Residue Substitutions in a 72-Residue Minibinder Against a Molybdopterin Oxidoreductase

The target was a molybdopterin oxidoreductase, a member of a family of redox enzymes that carry a metal-bound pterin cofactor; the chain used may be a single domain of it. Structures and binding outcomes alike were computed, not measured, so the effects reported here are plausible but remain predictions.

Target sequence: MMNRTMTCIACPRGCLLTVTGSNDNLEVSGYQCPRGIDYGRQEILLPLRMLTTTVRTMSVESPRLPVRLSTEVSKTRIFECMSVINHFTLNRSVKAGDVLIEDVCATGADLIATGGFDNEG

Starting binder sequence: DESDLLDYKIEAYQYFNLGQYDKYRAVLYKVKNESKEDFNKVRDFLIDFVRKQPNRTEREIKILEQVIKEVQ

Structure prediction before any mutation:
């Protein structure tokens, strides 16, 4: 049995939500629009987080390249994804938006470069 | 609880990994101010996770641990 409060970020109103009940029967109150119900349930049942990090490159001058996942993933999968990413080394030129790893950890999220890298030495 | 603890681990690690050490420090102070036990769990996780990474430099490990010692 739970009784948690949170601020809804699904719309600009920023409603203070209260989520009560059990995982099988959650009730959300405090919303001023229908998105608050879904947001409150989602945050309890399957909280999602974005992962933004870096990968190692072969360059001494630019040893790290900024990357992100293409979509949010379950927060319980973040460190699993981080472990895969931490073992990756970029050995080619890329542009922002290029996919470096497809479907990281079978999450459905790709690893995407958020900056460019020129591997010409 | 355990879910909130995971959020602290994620937040602290991501700021550290992005080189945003002032924000990393701020997360650790926030955790400690809320719960010394939770701070100890976050500290132990971060040290173990970062030290096991094959490409971590000694400088990065030193910064991680110096900030932890400062907050402790």
């Amino acid at each position: 049995m739970m009784n948690r409060t949170m601020t809804c970020i699904a719309c600009p109103r920023g409603c203070l939500l209260t989520v009560t009940g059990s995982n099988d029967n959650l009730e959300v109150s405090g919303y001023q629009c229908p998105r608050g119900i879904d947001y409150g349930r989602q945050e309890i049942l399957l909280p999602l987080r974005m992962l933004t990090t870096t990968v190692r490159t072969m360059s001494v001058e630019s040893p790290r390249l900024p990357v992100r996942l293409s979509t949010e993933v379950s927060k319980t999968r973040i460190f699993e994804c981080m472990s895969v990413i931490n073992h990756f080394t970029l050995n080619r030129s890329v542009k922002a938006g290029d996919v470096l790893i497809e479907d990281v950890c079978a999450t459905g999220a790709d690893l995407i470069a958020t900056g460019g890298f020129d591997n010409e030495g | 609880d355990e879910s909130d603890l995971l959020d602290y681990k994620i937040e602290a690690y991501q700021y550290f990994n992005l080189g945003q050490y002032d924000k990393y420090r701020a997360v650790l102070y926030k955790v400690k101010n809320e719960s010394k036990e939770d701070f100890n769990k976050v500290r132990d996780f971060l040290i173990d996770f970062v030290r096991k990474q094959p490409n971590r430099t000694e400088r990065e490990i030193k910064i991680l641990e110096q900030v932890i010692k400062e907050v402790q």

The starting design was modelled against a target helix running from Lys75 to His87, with nearby strand and loop residues at the edges of the site. Binder helix 1 supplied most of the contacts. Its Leu6, Lys9, Ile10 and Tyr13 packed around target Phe79, and Tyr13 also hydrogen-bonded to target Asn86. Near the start of this helix, Ser3 hydrogen-bonded to target Lys75, and Asp7 formed salt bridges with target Arg49 and Lys75. Further along, Asn17 hydrogen-bonded to target Thr53 and Leu18 packed on the same residue. Binder helix 3 added Phe45 and Phe49, both against target Phe79. A binder loop completed the interface: Gln53 lay on target Asn86, Pro54 on target His87 and Asn55 on target Arg56, while binder Arg56 sat close to target Arg64, a residue of like charge. This design was the first baseline. Each later design was compared with the best one so far.

1. The first design combined Leu6 to Glu with Gln14 to Met, both on binder helix 1. What this pair did to predicted binding was weaken it, by a large margin. In the baseline, Leu6 packed on target Lys75, Thr76 and Phe79, and Gln14 packed on target Met82. The model gave no reliable placement for the new side chains. A charged Glu probably suited the greasy surface of Phe79 poorly, but the two substitutions were not separated. The baseline was retained.

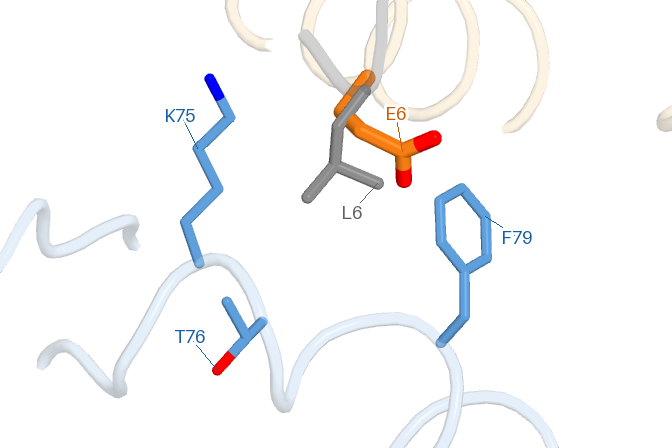
Close-up of Leu6 to Glu, with the old side chain in gray, the new one in orange and target residues Lys75, Thr76 and Phe79 in blue. The close-ups each come from a single predicted structure, whose polar contacts are dashed; only those that persist from model to model count as bonds in the text.

2. The second design carried Leu18 to Met, near the end of binder helix 1. In this variant, predicted recognition of the target was about equal to that of the baseline. Leu18 had packed on target Thr53; Met18 packed on neighboring Thr52 instead. Both side chains are nonpolar and similar in size, which may be why the exchange cost little. With no gain predicted, Leu18 was kept.

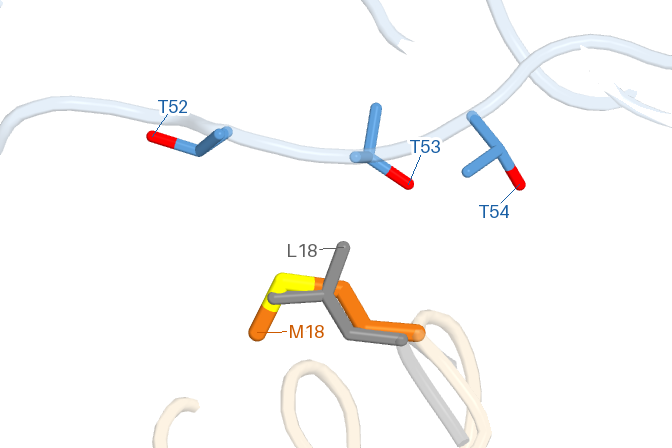
Close-up of Leu18 to Met, with target residues Thr52, Thr53 and Thr54.

3. The third design paired Asp7 to His on binder helix 1 with Asn55 to Phe in the binder loop. With these substitutions, binding was predicted to come out far weaker than for the baseline. Asp7 had formed salt bridges with target Arg49 and Lys75, while Asn55 had packed on target Arg56 and hydrogen-bonded to it through its backbone. No trustworthy pose was obtained for the replacements. Loss of the negative charge facing two basic residues is a likely contributor, though the share of each substitution is unknown. Neither was carried forward.

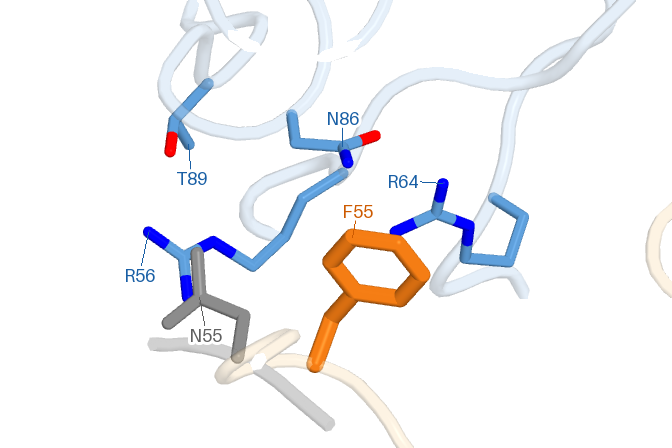
Close-up of Asn55 to Phe, with target residues Arg56, Arg64, Asn86 and Thr89.

4. The fourth design combined Phe49 to Tyr on binder helix 3 with Gln53 to Met in the loop. On the computed evidence, the pair was probably a better binder. Phe49 had packed on target Phe79 and Met82. Tyr49 kept the Phe79 contact and added hydrogen bonds to the side chain of target Ser83 and to the backbones of Phe79 and Ser83. Gln53 had touched only target Asn86, whereas Met53 packed on Ser83, Asn86 and His87. The added hydroxyl and the nonpolar Met may both have helped; this design could not divide the credit. Both substitutions entered the new baseline.

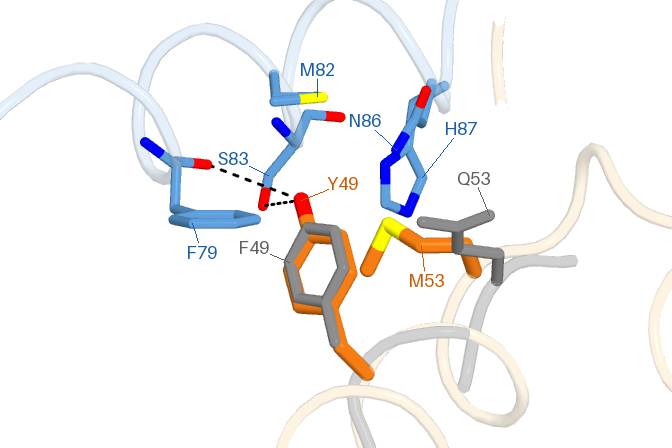
Close-up of Phe49 to Tyr and Gln53 to Met, with target residues Phe79, Met82, Ser83, Asn86 and His87.

5. The fifth design reversed one of those changes, Met53 to Gln, leaving Tyr49 in place. What this did to predicted binding was weaken it. Met53 had packed on target Ser83, Asn86 and His87; Gln53 made only marginal contact with Asn86. Neighboring Asn55 also lost its packing on Asn86 and its backbone hydrogen bond to target Arg64, and binder Asp4 lost a salt bridge with target Arg4. The polar Gln probably packed less well than Met. This single substitution showed that Met53 itself mattered to the prediction, and it was kept.

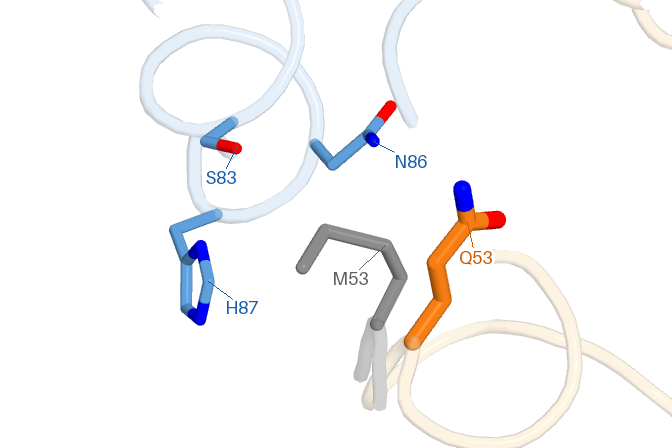
Close-up of Met53 to Gln, with target residues Ser83, Asn86 and His87.

6. The sixth design joined Tyr13 to Trp on binder helix 1 with Arg56 to Lys in the loop. In this variant, predicted recognition of the target was poorer than in the baseline. Trp13 packed on target Phe79 and Met82, just as Tyr13 had. Lys56 stayed close to target Arg64, so the pairing of like charges persisted, and Met53 lost its contact with target His87. The larger Trp ring brought no new partner, which may be part of the reason. The baseline kept Tyr13 and Arg56.

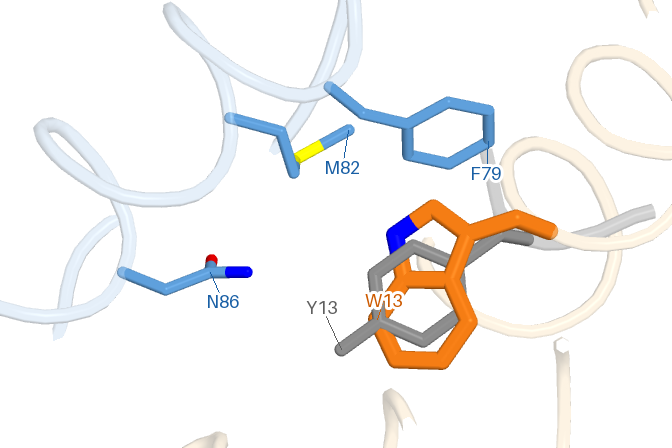
Close-up of Tyr13 to Trp, with target residues Phe79, Met82 and Asn86.

7. The seventh design carried Lys9 to Trp on binder helix 1. With this substitution alone, binding was predicted to come out far weaker than for the baseline. Lys9 had packed along target Phe79. Trp9 had no dependable placement, so its contacts could not be compared. An aromatic ring beside Phe79 might have looked favorable, but the bulk of Trp may not have been accommodated there. Lys9 was retained.

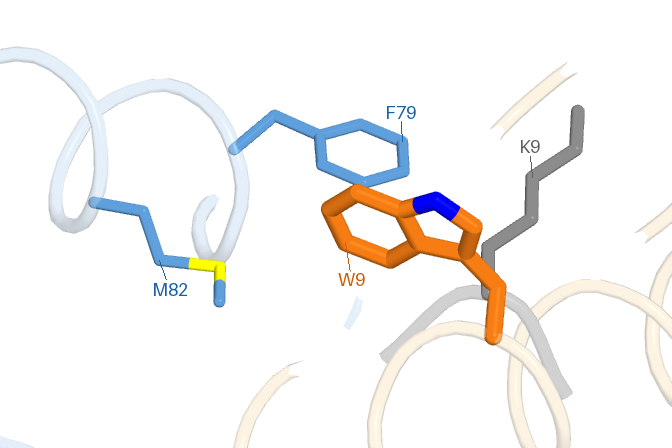
Close-up of Lys9 to Trp, with target residues Phe79 and Met82.

8. The eighth design combined Asp7 to Ser on helix 1 with Pro54 to Arg in the loop. It was probably a worse binder, according to the prediction. Ser7 still hydrogen-bonded to target Arg49 and Lys75, but the salt bridges of Asp7 were gone. Pro54 had packed on target His87; Arg54 only grazed target Arg56. Exchanging a charged pairing for neutral hydrogen bonds probably cost something, although the Pro54 change may have contributed too. Both original residues stayed.

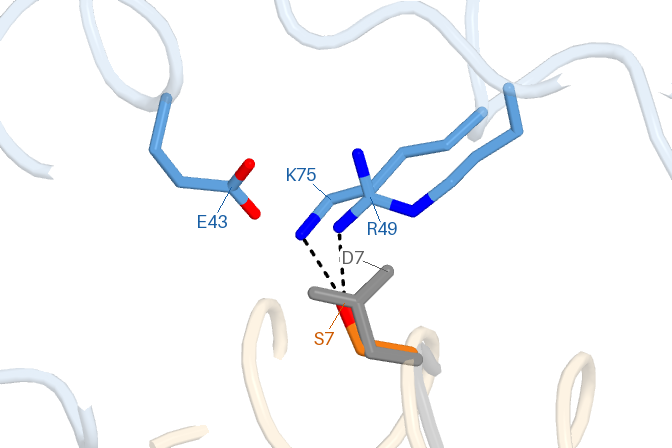
Close-up of Asp7 to Ser, with the old binder laid onto the new pose and target residues Glu43, Arg49 and Lys75.

9. The ninth design paired Leu6 to Trp on helix 1 with Met53 to Asn in the loop. What the pair did to predicted binding was weaken it severely. Trp6 kept the packing on target Lys75, Thr76 and Phe79 and added a hydrogen bond to the backbone of Lys75. Asn53 hydrogen-bonded to target Asn86 but lost contact with Ser83 and His87. The shorter, polar Asn probably gave up useful packing, yet the contacts do not account for so large a drop. The baseline was unchanged.

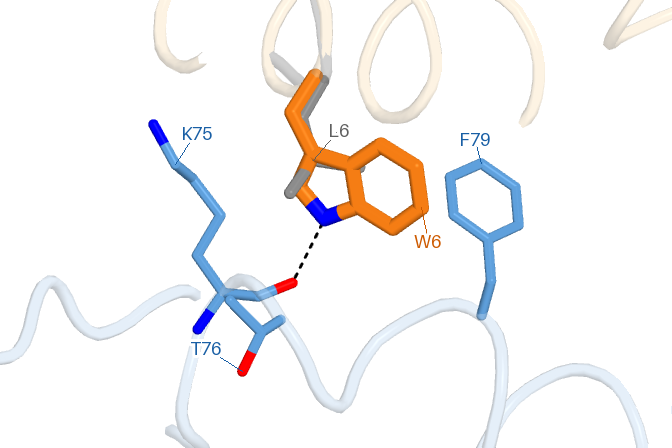
Close-up of Leu6 to Trp, with target residues Lys75, Thr76 and Phe79.

10. The tenth design combined Asp1 to Leu at the start of the binder with Ile10 to Val on helix 1. In this variant, predicted recognition of the target was much poorer than in the baseline. Asp1 had formed a salt bridge with target Arg4, and Ile10 had packed on target Lys75, Ile78 and Phe79. The model did not settle on a credible pose for either replacement. The contacts therefore leave the cause open. Asp1 and Ile10 were kept.

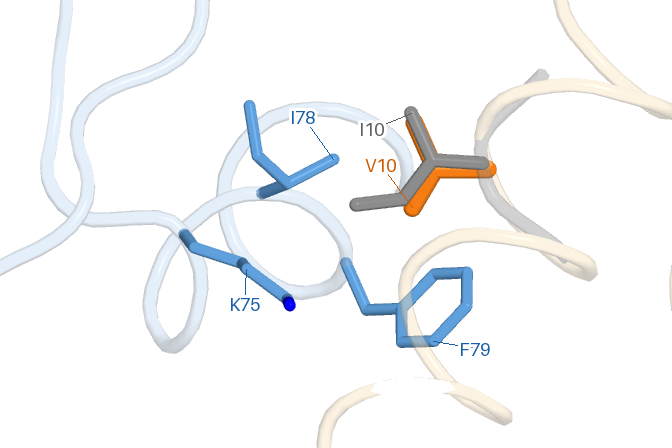
Close-up of Ile10 to Val, with target residues Lys75, Ile78 and Phe79.

11. The eleventh design carried Asn17 to His on helix 1. With it, binding was predicted to come out weaker than for the baseline. Asn17 had hydrogen-bonded to target Thr53 through its side chain and to Thr54 through its backbone; His17 kept only the backbone bond. Tyr49 also lost its hydrogen bond to the side chain of target Ser83, while Gln14 gained one to the backbone of target Met50. Loss of the polar contact with Thr53 is a plausible reason. Asn17 remained.

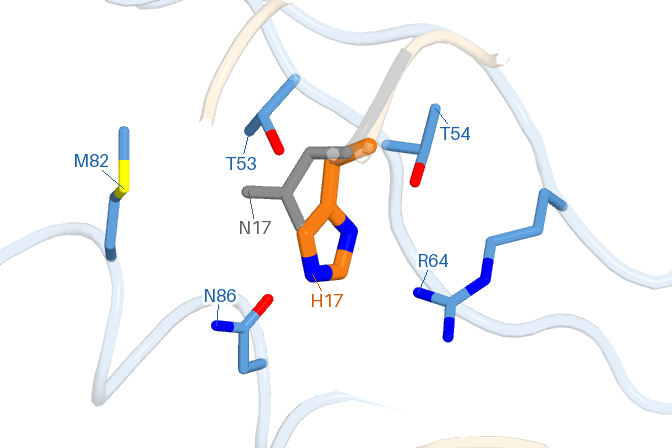
Close-up of Asn17 to His, with target residues Thr53, Thr54, Arg64, Met82 and Asn86.

12. The twelfth design joined Tyr13 to Trp with Met53 to Lys. It was probably a much worse binder, on the computed ranking. Tyr13 had packed on target Phe79 and Met82, and Met53 on target Ser83, Asn86 and His87. The new side chains could not be placed with any assurance. Replacing nonpolar Met53 with a charged residue may have been costly, but the pair does not isolate that effect. Neither substitution was adopted.

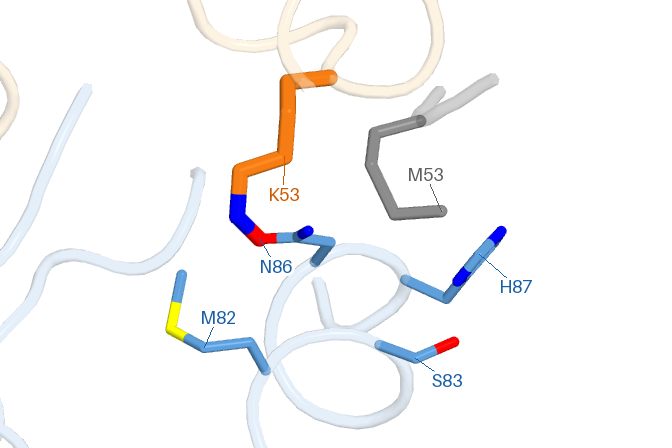
Close-up of Met53 to Lys, with target residues Met82, Ser83, Asn86 and His87.

13. The thirteenth design combined Ile10 to Met on helix 1 with Met53 to Arg in the loop. What these substitutions did to predicted binding was weaken it greatly. Ile10 had rested against target Lys75, Ile78 and Phe79, and Met53 against Ser83, Asn86 and His87. Again, the modelled pose was too uncertain to read new contacts from. A positive charge at position 53 is one possible cause; the Ile10 change is another. The baseline stood.

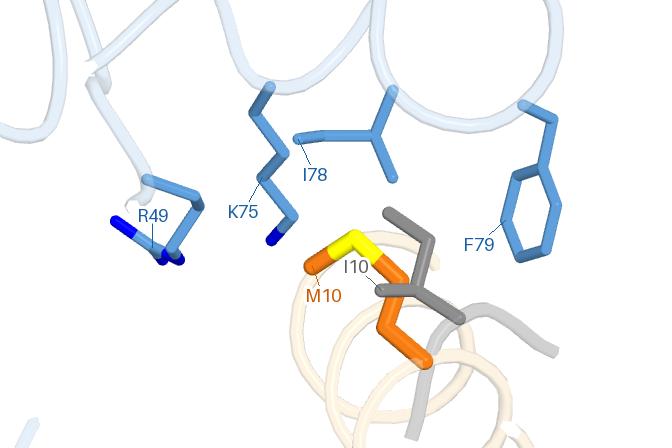
Close-up of Ile10 to Met, with target residues Arg49, Lys75, Ile78 and Phe79.

14. The fourteenth design paired Asp7 to Trp with Leu18 to Ser, both on helix 1. In this variant, predicted recognition of the target was far poorer than in the baseline. Asp7 had bridged target Arg49 and Lys75, and Leu18 had packed on target Thr52 and Thr53. No firm placement emerged for Trp7 or Ser18. An uncharged Trp could not replace the salt bridges, which probably mattered, though the smaller, polar Ser18 may also have hurt. Both were dropped.

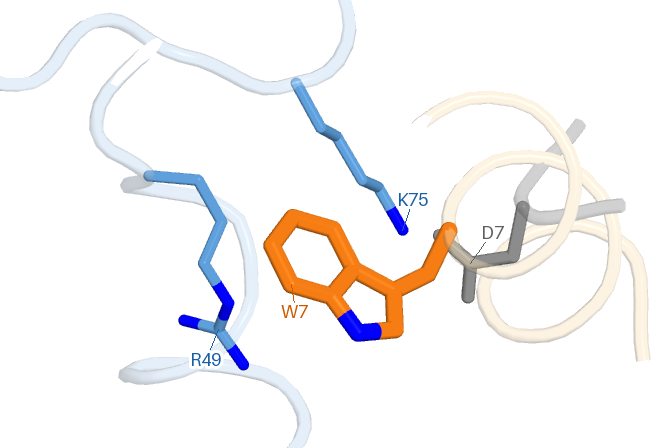
Close-up of Asp7 to Trp, with target residues Arg49 and Lys75.

15. The fifteenth design carried Arg56 to Tyr in the binder loop. With this substitution, binding was predicted to come out stronger than for the baseline. Arg56 had packed on target Arg64 despite the like charge. Tyr56 touched Arg64 and target Asn86 only lightly, while neighboring Pro54 gained packing on Asn86. Since the new side chain made few contacts of its own, relief from the like-charge pairing is the likelier explanation. Tyr56 joined the baseline.

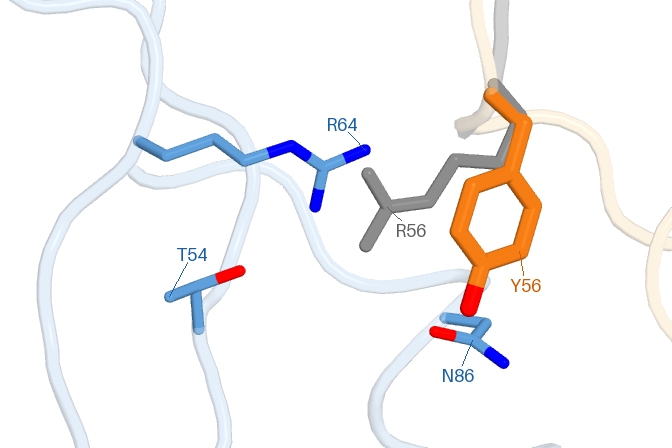
Close-up of Arg56 to Tyr, with target residues Thr54, Arg64 and Asn86.

16. The sixteenth design carried Tyr13 to Trp alone, now alongside Tyr56. It was probably a worse binder, again by prediction. Trp13 kept the packing on target Phe79 and Met82 but lost the hydrogen bond that Tyr13 made to target Asn86. Tyr56 and Asn55 gained hydrogen bonds at Asn86, whereas side-chain hydrogen bonds from Asn17 to target Thr53 and from Tyr49 to target Ser83 disappeared. The bulkier ring apparently offered no compensating contact of its own. Tyr13 was retained.

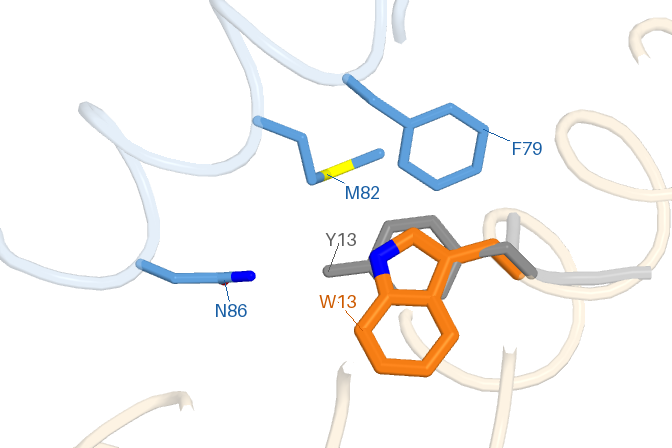
Close-up of Tyr13 to Trp in the Tyr56 background, with target residues Phe79, Met82 and Asn86.

17. The seventeenth design combined Asp1 to Gln with Gln14 to Ile. What the pair did to predicted binding was leave it about as it was. Position 1 touched target Arg4 only slightly before and after. Ile14 kept the packing on target Leu51 but lost the hydrogen bond from Gln14 to the backbone of target Thr52. Elsewhere, binder Glu60 gained a salt bridge with target Arg56, which may have offset that loss. The baseline kept Asp1 and Gln14.

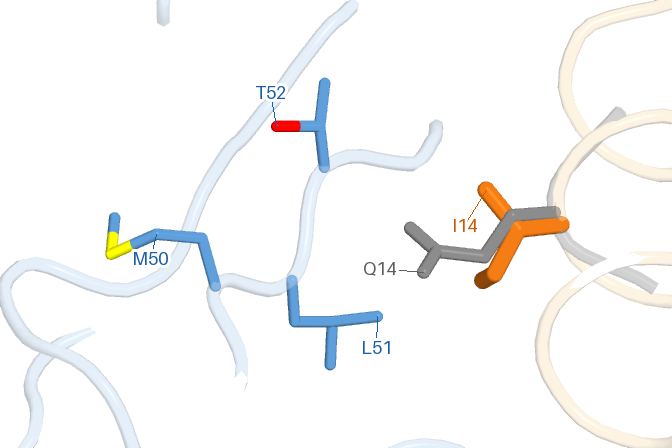
Close-up of Gln14 to Ile, with target residues Met50, Leu51 and Thr52.

18. The eighteenth design joined Tyr13 to Gln on helix 1 with Tyr49 to Ala on helix 3. In this variant, predicted recognition of the target was poorer than in the baseline. Gln13 still packed on target Phe79 and Met82 but lost the hydrogen bond to Asn86. Ala49 made no lasting contact, giving up the packing on Phe79 and Met82 and the hydrogen bonds at Phe79 and Ser83. The small Ala probably left much of that surface unused, although both changes may have contributed. Both Tyr residues stayed.

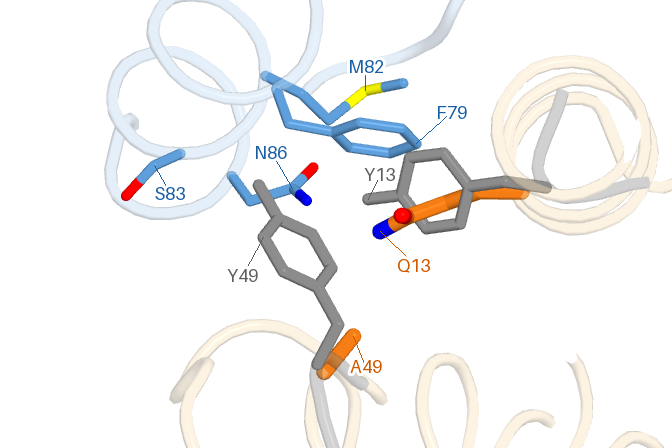
Close-up of Tyr13 to Gln and Tyr49 to Ala, with target residues Phe79, Met82, Ser83 and Asn86.

19. The nineteenth design combined Asn17 to Ser on helix 1 with Thr57 to Asp in the loop. With these substitutions, binding was predicted to come out stronger than for the baseline. Ser17 preserved the side-chain hydrogen bond to target Thr53 and added a backbone one to Thr54. Thr57 had barely met target Arg56; Asp57 formed a salt bridge with it, and Glu60 gained another. The new negative charge near Arg56 probably helped, but the share due to Ser17 was not isolated. Both substitutions were carried into the baseline.

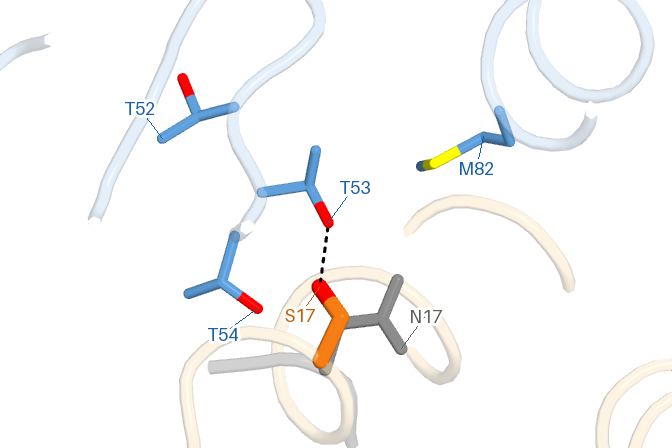
Close-up of Asn17 to Ser, with target residues Thr52, Thr53, Thr54 and Met82.

This last design was the overall best, and its predicted binding was far stronger than that of the starting design. It carried Ser17, Tyr49, Met53, Tyr56 and Asp57.

Final binder sequence: DESDLLDYKIEAYQYFSLGQYDKYRAVLYKVKNESKEDFNKVRDFLIDYVRKMPNYDEREIKILEQVIKEVQ

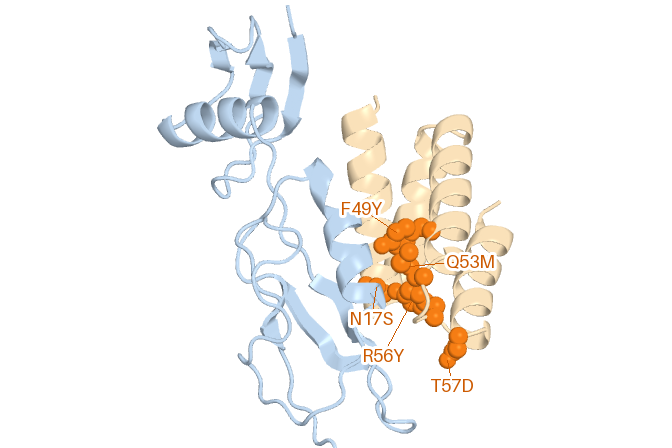
The whole final complex, with the target in pale blue, the binder in pale orange and the side chains that differ from the start as orange spheres.

The predictions favor a binder that covers target Phe79 and Met82 with a well-fitted, mostly nonpolar helix face. Leu6, Ile10 and Tyr13 served there, with Lys9 alongside. Trp at position 9 or 13 was unfavorable when tested alone, so extra aromatic bulk should not be assumed to help. Every change at positions 6 and 10 fell in a losing pair, which supports caution rather than a firm rule.

Around target Ser83, Asn86 and His87, Met53 was preferred to Gln in a direct test; Asn, Lys and Arg appeared only in losing pairs. Tyr49 suited the same area by combining packing with hydrogen bonds, though its own contribution was never isolated.

Charge should complement the target's basic residues. Asp7 faced Arg49 and Lys75, and all its replacements belonged to losing pairs. Asp57 and Glu60 faced target Arg56 in the final model. Near target Arg64, replacing Arg56 with Tyr was favored on its own, so a positive charge there is best avoided.

At the Thr52 to Thr54 edge, position 17 appears to need a small polar side chain that can reach Thr53: His lost that bond and was predicted to be worse, while Ser kept it within an improving pair. Leu and Met were about interchangeable at position 18. Position 14 also looked tolerant, since Ile there, alongside a change at position 1, was predicted to be neutral.